The target is the ribonuclease P protein component from Alphaproteobacteria.

Target sequence: MLQKRADFVAITRGARRVGMPAFTIEWRPQPPGTAHPIRLGLTATKKLGGAVVRNRAKRRLRALARQFLPIFLHPGHDVVLVARAACLTCSFTDLQAQLKQALKKAGLLNNMPSDVSSGG

Starting nanobody, numbered sequentially along the chain: QVQLQESGGGLVQAGGSLRLSCAVSGSISDIDSMGWYRQAPGKQREFVASIDSDGDTYYRDSVKGRFTISRDNAKNTVYLQMNSLKPEDTAVYYCNAGLDADFVTLGEGDYWGQGTQVTVSS

Co-folded model of the target and the binder:
């Protein structure tokens, strides 16, 4: 538990970040030499509310990341999502759009959608 | 540790309804959410709906208003009521049980069912 928290802090200390209304995303590349799955950290400060509110925010961001980070971001990154108040009220589609926009703004978006003219 | 068994899939006409069930057994105390994902051939698995331990529900926008997730705590079973089905809903539907964790390696640590096919004919 404490070791995971220290790893979490280490990720954010040297990381770049982008803010969205529903969350802040912070990231760093993992060390080269291995294709590791994405490691995700979730946090919500007490400013957001009590434990129930913070846990709900983290659950929404966990669902978002599980579904969309592997699509939008190459393996080999460590990512922290820091919940913000809009995370609790916006639609799940809005969360998805904000994640994609944040990754695009960060220059990390894996922009390889299905392409009807692929190969050409 | 945790076993998930889906049922209720099948072939249905567009505009029709299906109800998926996911029975949960085993060491369920670590589970903080239950949900449904789906995967069509050649596509990535996508989130459909989830219900957490507080009873809060979340939906992919394309199914909101048509699908309803619910939970029967007495039976340890999660349901997905799917109404107004469209051919684009055709996929294998997977039950998922998510752990209560602040640190996750994506693709690990969760429990998944084997999937149930839903086919919506036009």
């Amino acid at each position: 538990m404490l070791q995971k928290r220290a790893d979490f802090v280490a990720i954010t200390r040297g990381a770049r970040r982008v803010g969205m209304p529903a969350f802040t995303i912070e990231w760093r590349p993992q060390p080269p030499g291995t294709a590791h799955p994405i490691r995700l950290g979730l946090t919500a400060t007490k400013k957001l509310g009590g434990a129930v509110v913070r846990n709900r925010a983290k659950r929404r961001l966990r669902a978002l990341a599980r579904q969309f980070l592997p699509i939008f971001l190459h393996p080999g990154h460590d990512v922290v999502l820091v919940a913000r108040a809009a995370c609790l009220t916006c639609s799940f589609t809005d969360l998805q759009a904000q994640l994609k926009q944040a990754l695009k703004k960060a220059g990390l978006l894996n922009n390889m959608p299905s392409d009807v003219s692929s190969g050409g | 540790q945790v076993q998930l068994q889906e049922s209720g899939g099948g072939l249905v006409q567009a505009g029709g309804s299906l109800r998926l069930s996911c029975a949960v057994s085993g060491s369920i105390s670590d589970i903080d959410s239950m949900g449904w994902y789906r995967q069509a051939p050649g596509k990535q698995r996508e989130f459909v709906a989830s219900i957490d331990s507080d009873g809060d529900t979340y939906y992919r926008d394309s199914v909101k208003g048509r699908f309803t997730i619910s939970r029967d705590n007495a039976k340890n079973t999660v349901y997905l009521q799917m109404n107004s089905l469209k051919p684009e809903d055709t996929a294998v539907y997977y039950c998922n049980a998510g752990l209560d964790a602040d640190f996750v390696t994506l693709g690990e640590g969760d429990y998944w069912g084997q999937g149930t096919q839903v086919t919506v004919s036009s």

All structures and effects on binding described here are computed predictions, not measurements.

## Candidate 1

Binder S53 hydrogen-bonds to target R59, while D102 and D110 form salt bridges with target K58 and R66. Does changing S to D at position 53, D to S at 102 and D to L at 110 worsen binding?

Result: Yes, predicted binding is worse, and no reliable pose emerges. Removing acidic partners of this basic surface may be responsible.

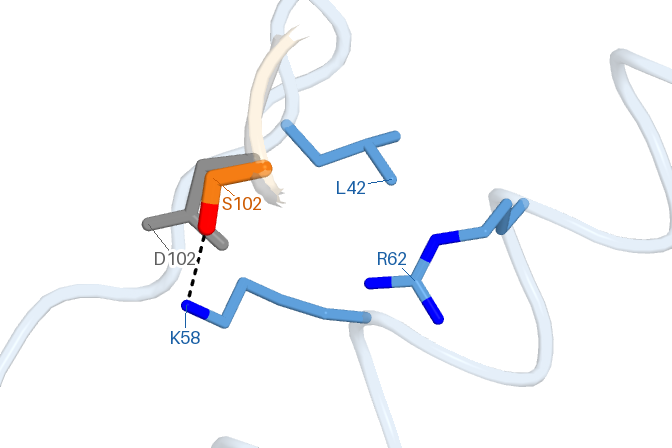
D to S at position 102 (old side chain gray, new orange), with target L42, K58 and R62 (blue). These views use one predicted model apiece and draw its polar contacts as dashes; the text goes by what most predictions agree on, which may be fewer bonds.

## Candidate 2

Binder D56 pairs with target R56; D100 and E108 graze target R62 and P37. Is affinity gained or lost with D to E at position 56, D to S at 100 and E to D at 108?

Result: Neither; predicted affinity is about the same, and the starting design remains the incumbent. The binder shifts and E56 pairs with target R60, perhaps an even trade.

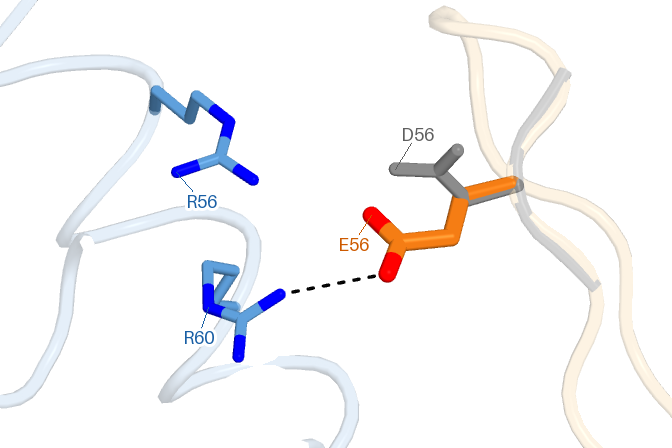
D to E at position 56, overlaid on the new pose, with target R56 and R60.

## Candidate 3

Binder A101 bonds through its backbone to target R62, and L106 nestles against target I38, L40, R66 and L69. Would A to Y at position 101 and L to I at 106 raise or lower binding?

Result: Lower it, the prediction suggests. Added bulk or altered branching may fit poorly, but the pose is too uncertain to tell.

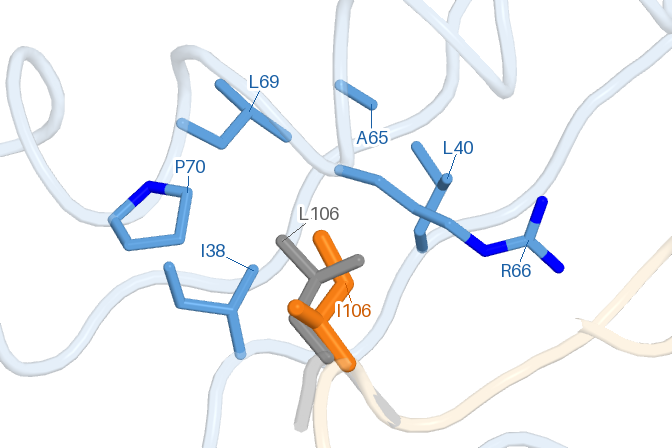
L to I at position 106, with target I38, L40, R66 and L69.

## Candidate 4

Binder Y58 contacts target R56 and R60, A101 meets target R62, and F103 lies against target K4, R5 and F8. Is binding lower or higher after Y to Q at position 58, A to D at 101 and F to Q at 103?

Result: Lower, as modelled, with no dependable pose. Lost aromatic packing is one possible cause.

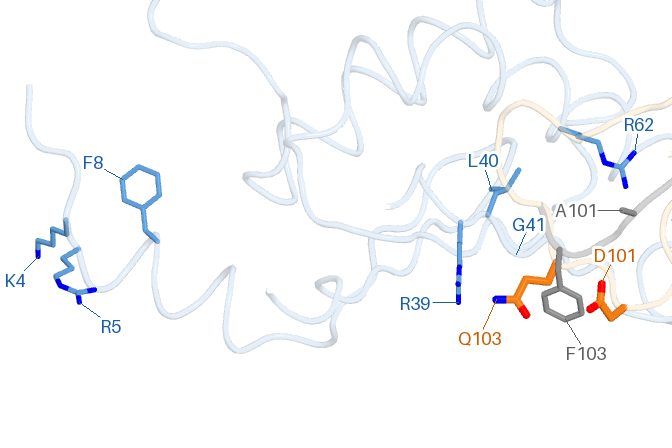
F to Q at position 103 and A to D at 101, with target K4, R5, F8 and R62.

## Candidate 5

Binder V104, in CDR3, shares a backbone hydrogen bond with target L40. Does V to F at position 104 make a better binder?

Result: Yes, it is predicted to bind better and becomes the incumbent. In a shifted pose, F104 keeps that bond and packs against target L40, R62 and R66, probably filling space valine left open. Binder L99 and D102 also gain polar contacts with target R66 and R62.

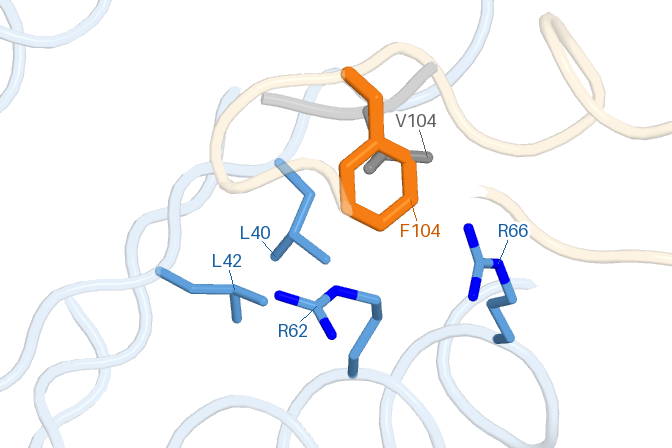
V to F at position 104, with target L40, R62 and R66.

## Candidate 6

Binder Y58 now touches target A63 and F92, L99 bonds to target R66, and D102 bridges target K58 and R62. Are Y to F at position 58, L to E at 99 and D to N at 102 tolerated?

Result: No, predicted affinity falls. The pose shifts, F58 meets target R60, and E99 lacks the bond. N102 keeps a backbone bond to target L42 but loses the salt bridges, a plausible cost of neutrality.

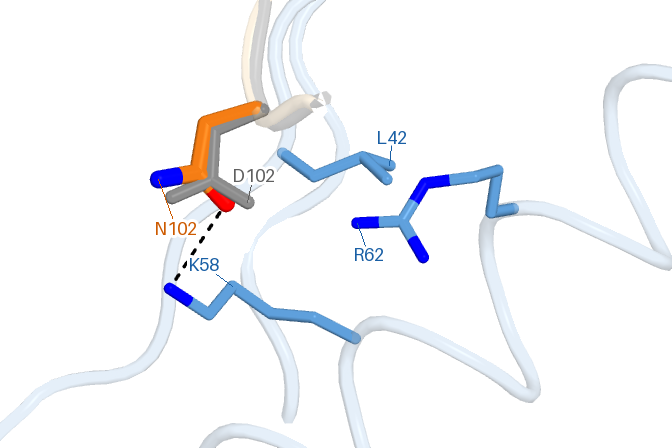
D to N at position 102, with target L42, K58 and R62.

## Candidate 7

Binder G98 brushes target R66, and D102 holds target L42, K58 and R62. Is a candidate with G to S at position 98 and D to Q at 102 worse than the incumbent?

Result: Yes, far worse in the prediction, without a credible pose. Losing the charge at 102 is again suspect, though S98 may contribute.

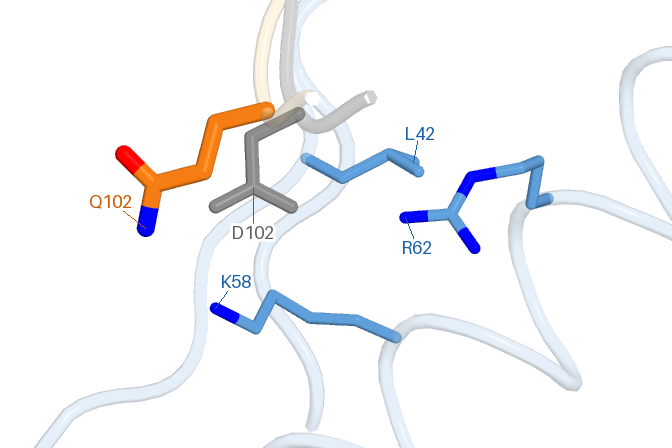
D to Q at position 102, with target L42, K58 and R62.

## Candidate 8

Binder D32, in CDR1, forms salt bridges with target R59 and R62. Does D to T at position 32 gain or lose affinity?

Result: It loses predicted affinity, and its placement becomes uncertain. Neutral threonine presumably cannot replace a carboxylate between these arginines.

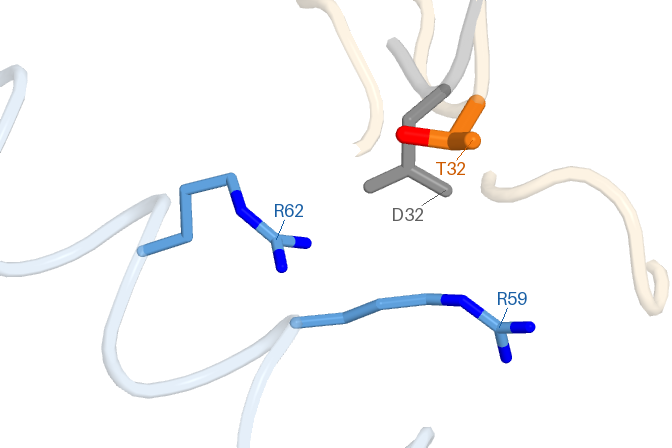
D to T at position 32, with target R59 and R62.

## Candidate 9

Binder D32 pairs with target R59 and R62, while L106 rests on target I38, R66, L69 and P70. Would D to N at position 32 and L to V at 106 raise or lower binding?

Result: It is expected to fall, and no clear pose emerges. Lost charge, valine's shorter reach or both could explain this.

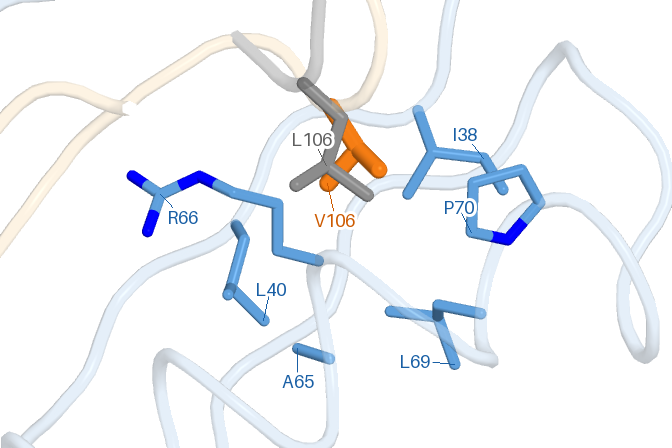
L to V at position 106, with target I38, R66, L69 and P70.

## Candidate 10

Binder F103 touches target R5, F8 and G41, G109 has no stable contact, and D110 pairs with target R66. Is binding lower or higher after F to Y at position 103, G to A at 109 and D to E at 110?

Result: Higher, as computed, and all three carry forward. Y103 adds a backbone bond to target Q3, and A109 one to target R66. Binder T105 and E108 also bond to the target's N-terminal stretch. Together these gains may outweigh the salt bridge lost at 110.

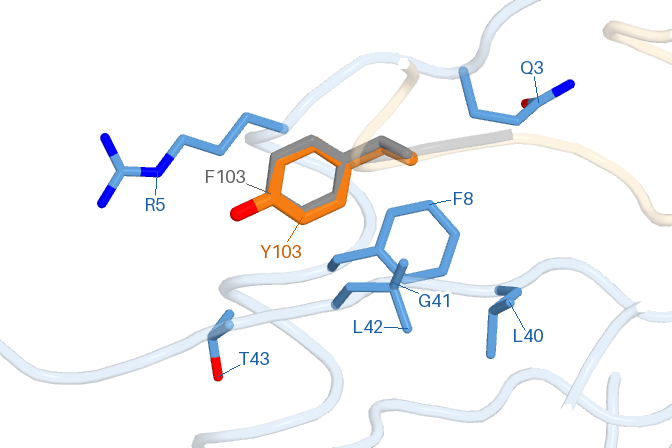
F to Y at position 103, with target Q3, R5, F8 and G41.

## Candidate 11

Binder Y58, in CDR2, leans on target F92. Does Y to W at position 58 improve on the incumbent?

Result: No, it is predicted to be a poorer binder. W58 touches target R60 and F92, while binder E108 loses its bond to target M1. The local contacts do not explain the decline.

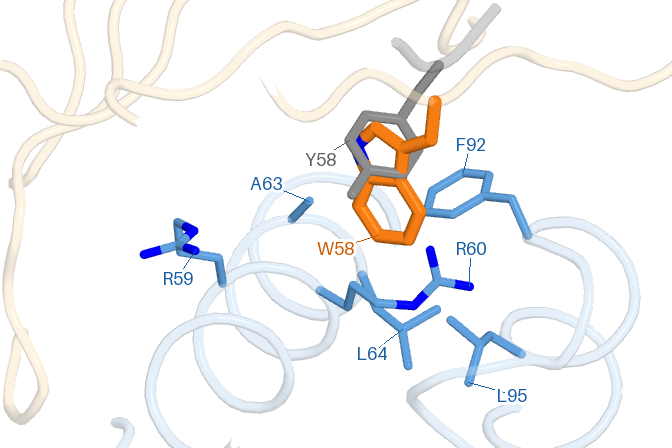
Y to W at position 58, with target R60, A63 and F92.

## Candidate 12

Binder M34 makes no lasting contact, D52 sits against target R59, and Y58 against target F92. Are M to L at position 34, D to N at 52 and Y to W at 58 tolerated?

Result: Yes, predicted affinity even improves, making this the incumbent. W58 meets target A63 and F92, and L34 remains out of contact. N52 only skims target R59, which loses its salt bridge to binder D32. Since tryptophan alone fares worse, its companions may help seat it.

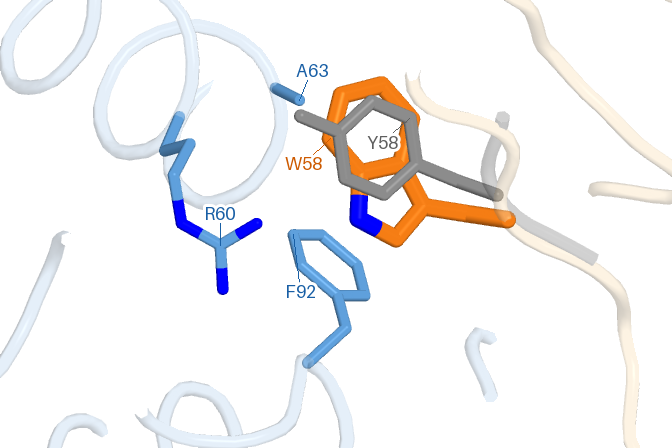
Y to W at position 58, with target R60, A63 and F92.

## Candidate 13

Binder E108 only grazes target R66 in the incumbent. Does E to I at position 108 worsen binding?

Result: Yes, modelled binding is worse, although I108 packs against target M1. An acid may simply suit these basic surroundings better.

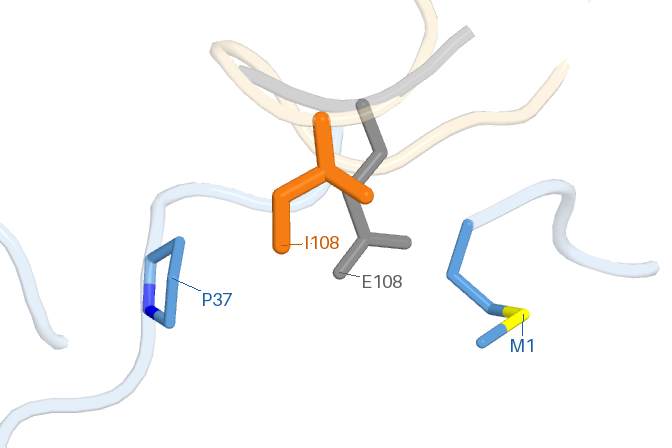
E to I at position 108, with target M1 and P37.

## Candidate 14

Binder G98 skims target R66, and L106 contacts target I38, L40, L69 and P70. Is affinity gained or lost with G to A at position 98 and L to Y at 106?

Result: Predicted affinity is lost. A98 presses on target R66, while Y106 bonds to target A65's backbone but leaves target L40. A rigid, polar-tipped ring may suit this hydrophobic patch poorly, though neither substitution is isolated.

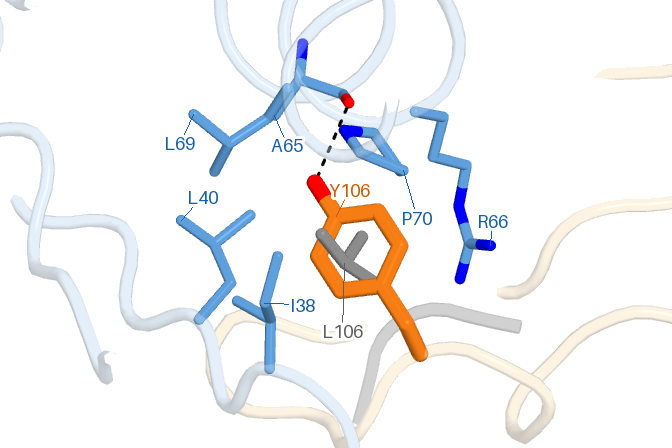
L to Y at position 106, with target I38, L40, A65, L69 and P70.

## Candidate 15

Binder Y59 lacks steady contacts, G98 brushes target R66, and Y103 rests on target F8 and G41. Would Y to K at position 59, G to D at 98 and Y to N at 103 raise or lower binding?

Result: Lower it, according to the prediction. K59 stays unengaged, and D98 pairs with target R66, which loses its bond to binder L99. N103 touches only target F8, so reduced packing may contribute.

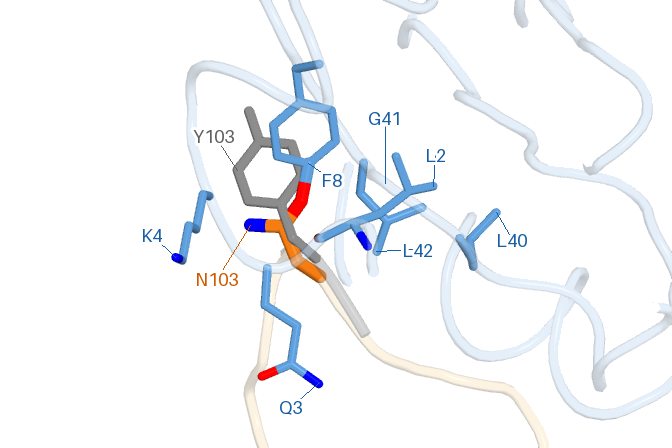
Y to N at position 103, with target Q3, F8 and G41.

## Candidate 16

Binder S50 grazes target Q67, D54 pairs with target R59, and D102 with target K58 and R62. Is binding lower or higher after S to Y at position 50, D to T at 54 and D to S at 102?

Result: Far lower, as computed, with no trustworthy pose. Removing both acids probably hurts, and Y50 may add crowding.

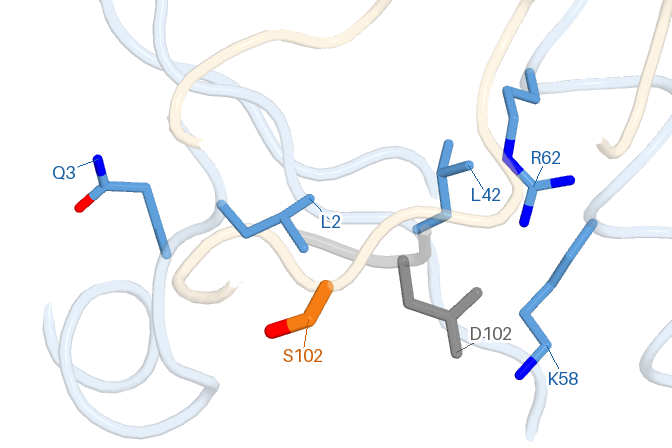
D to S at position 102, overlaid on the earlier pose, with target L42, K58 and R62.

## Candidate 17

Binder L106 contacts target I38, L40, L69 and P70, while E110 hardly reaches target R66. Do L to M at position 106 and E to Q at 110 make a better binder?

Result: Yes, predicted binding improves, and both are kept. M106 retains the backbone bond to target I38 and trades target L69 for R66, while Q110 stays peripheral. Methionine's flexibility may help, but the two effects cannot be separated.

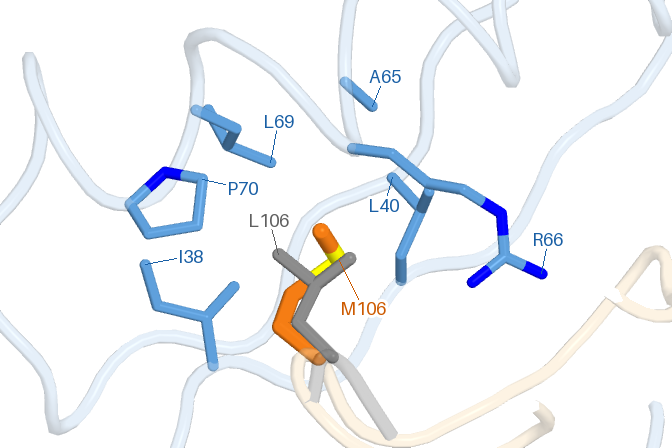
L to M at position 106, with target I38, L40, R66, L69 and P70.

## What the predictions favor

Candidate 17 is the best overall, predicted to bind far better than the start.

Final sequence: QVQLQESGGGLVQAGGSLRLSCAVSGSISDIDSLGWYRQAPGKQREFVASINSDGDTWYRDSVKGRFTISRDNAKNTVYLQMNSLKPEDTAVYYCNAGLDADYFTMGEAQYWGQGTQVTVSS

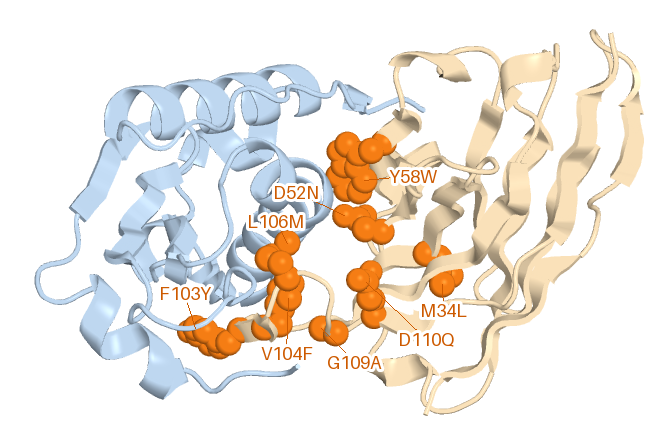
The final complex, with the target pale blue, the binder pale orange and substituted side chains as orange spheres.

The predictions favor a CDR3 whose backbone pairs with target L42, L40 and I38 through positions 102, 104 and 106. They prefer aromatics at 103 and 104, and methionine or leucine at 106. Tryptophan at 58, beside target A63 and F92, is favored together with L34 and N52, but not alone.

Around the target's basic helix, from R56 to R62, they favor aspartate at binder positions 32 and 102, supported by acids at 54 and 56; an acid at 110 appears dispensable. They argue against neutralizing 32 or 102 and against isoleucine at 108. Small polar residues at 103 and isoleucine, valine or tyrosine at 106 also look best avoided, though the evidence for 102, 103 and 106 comes only from combined substitutions.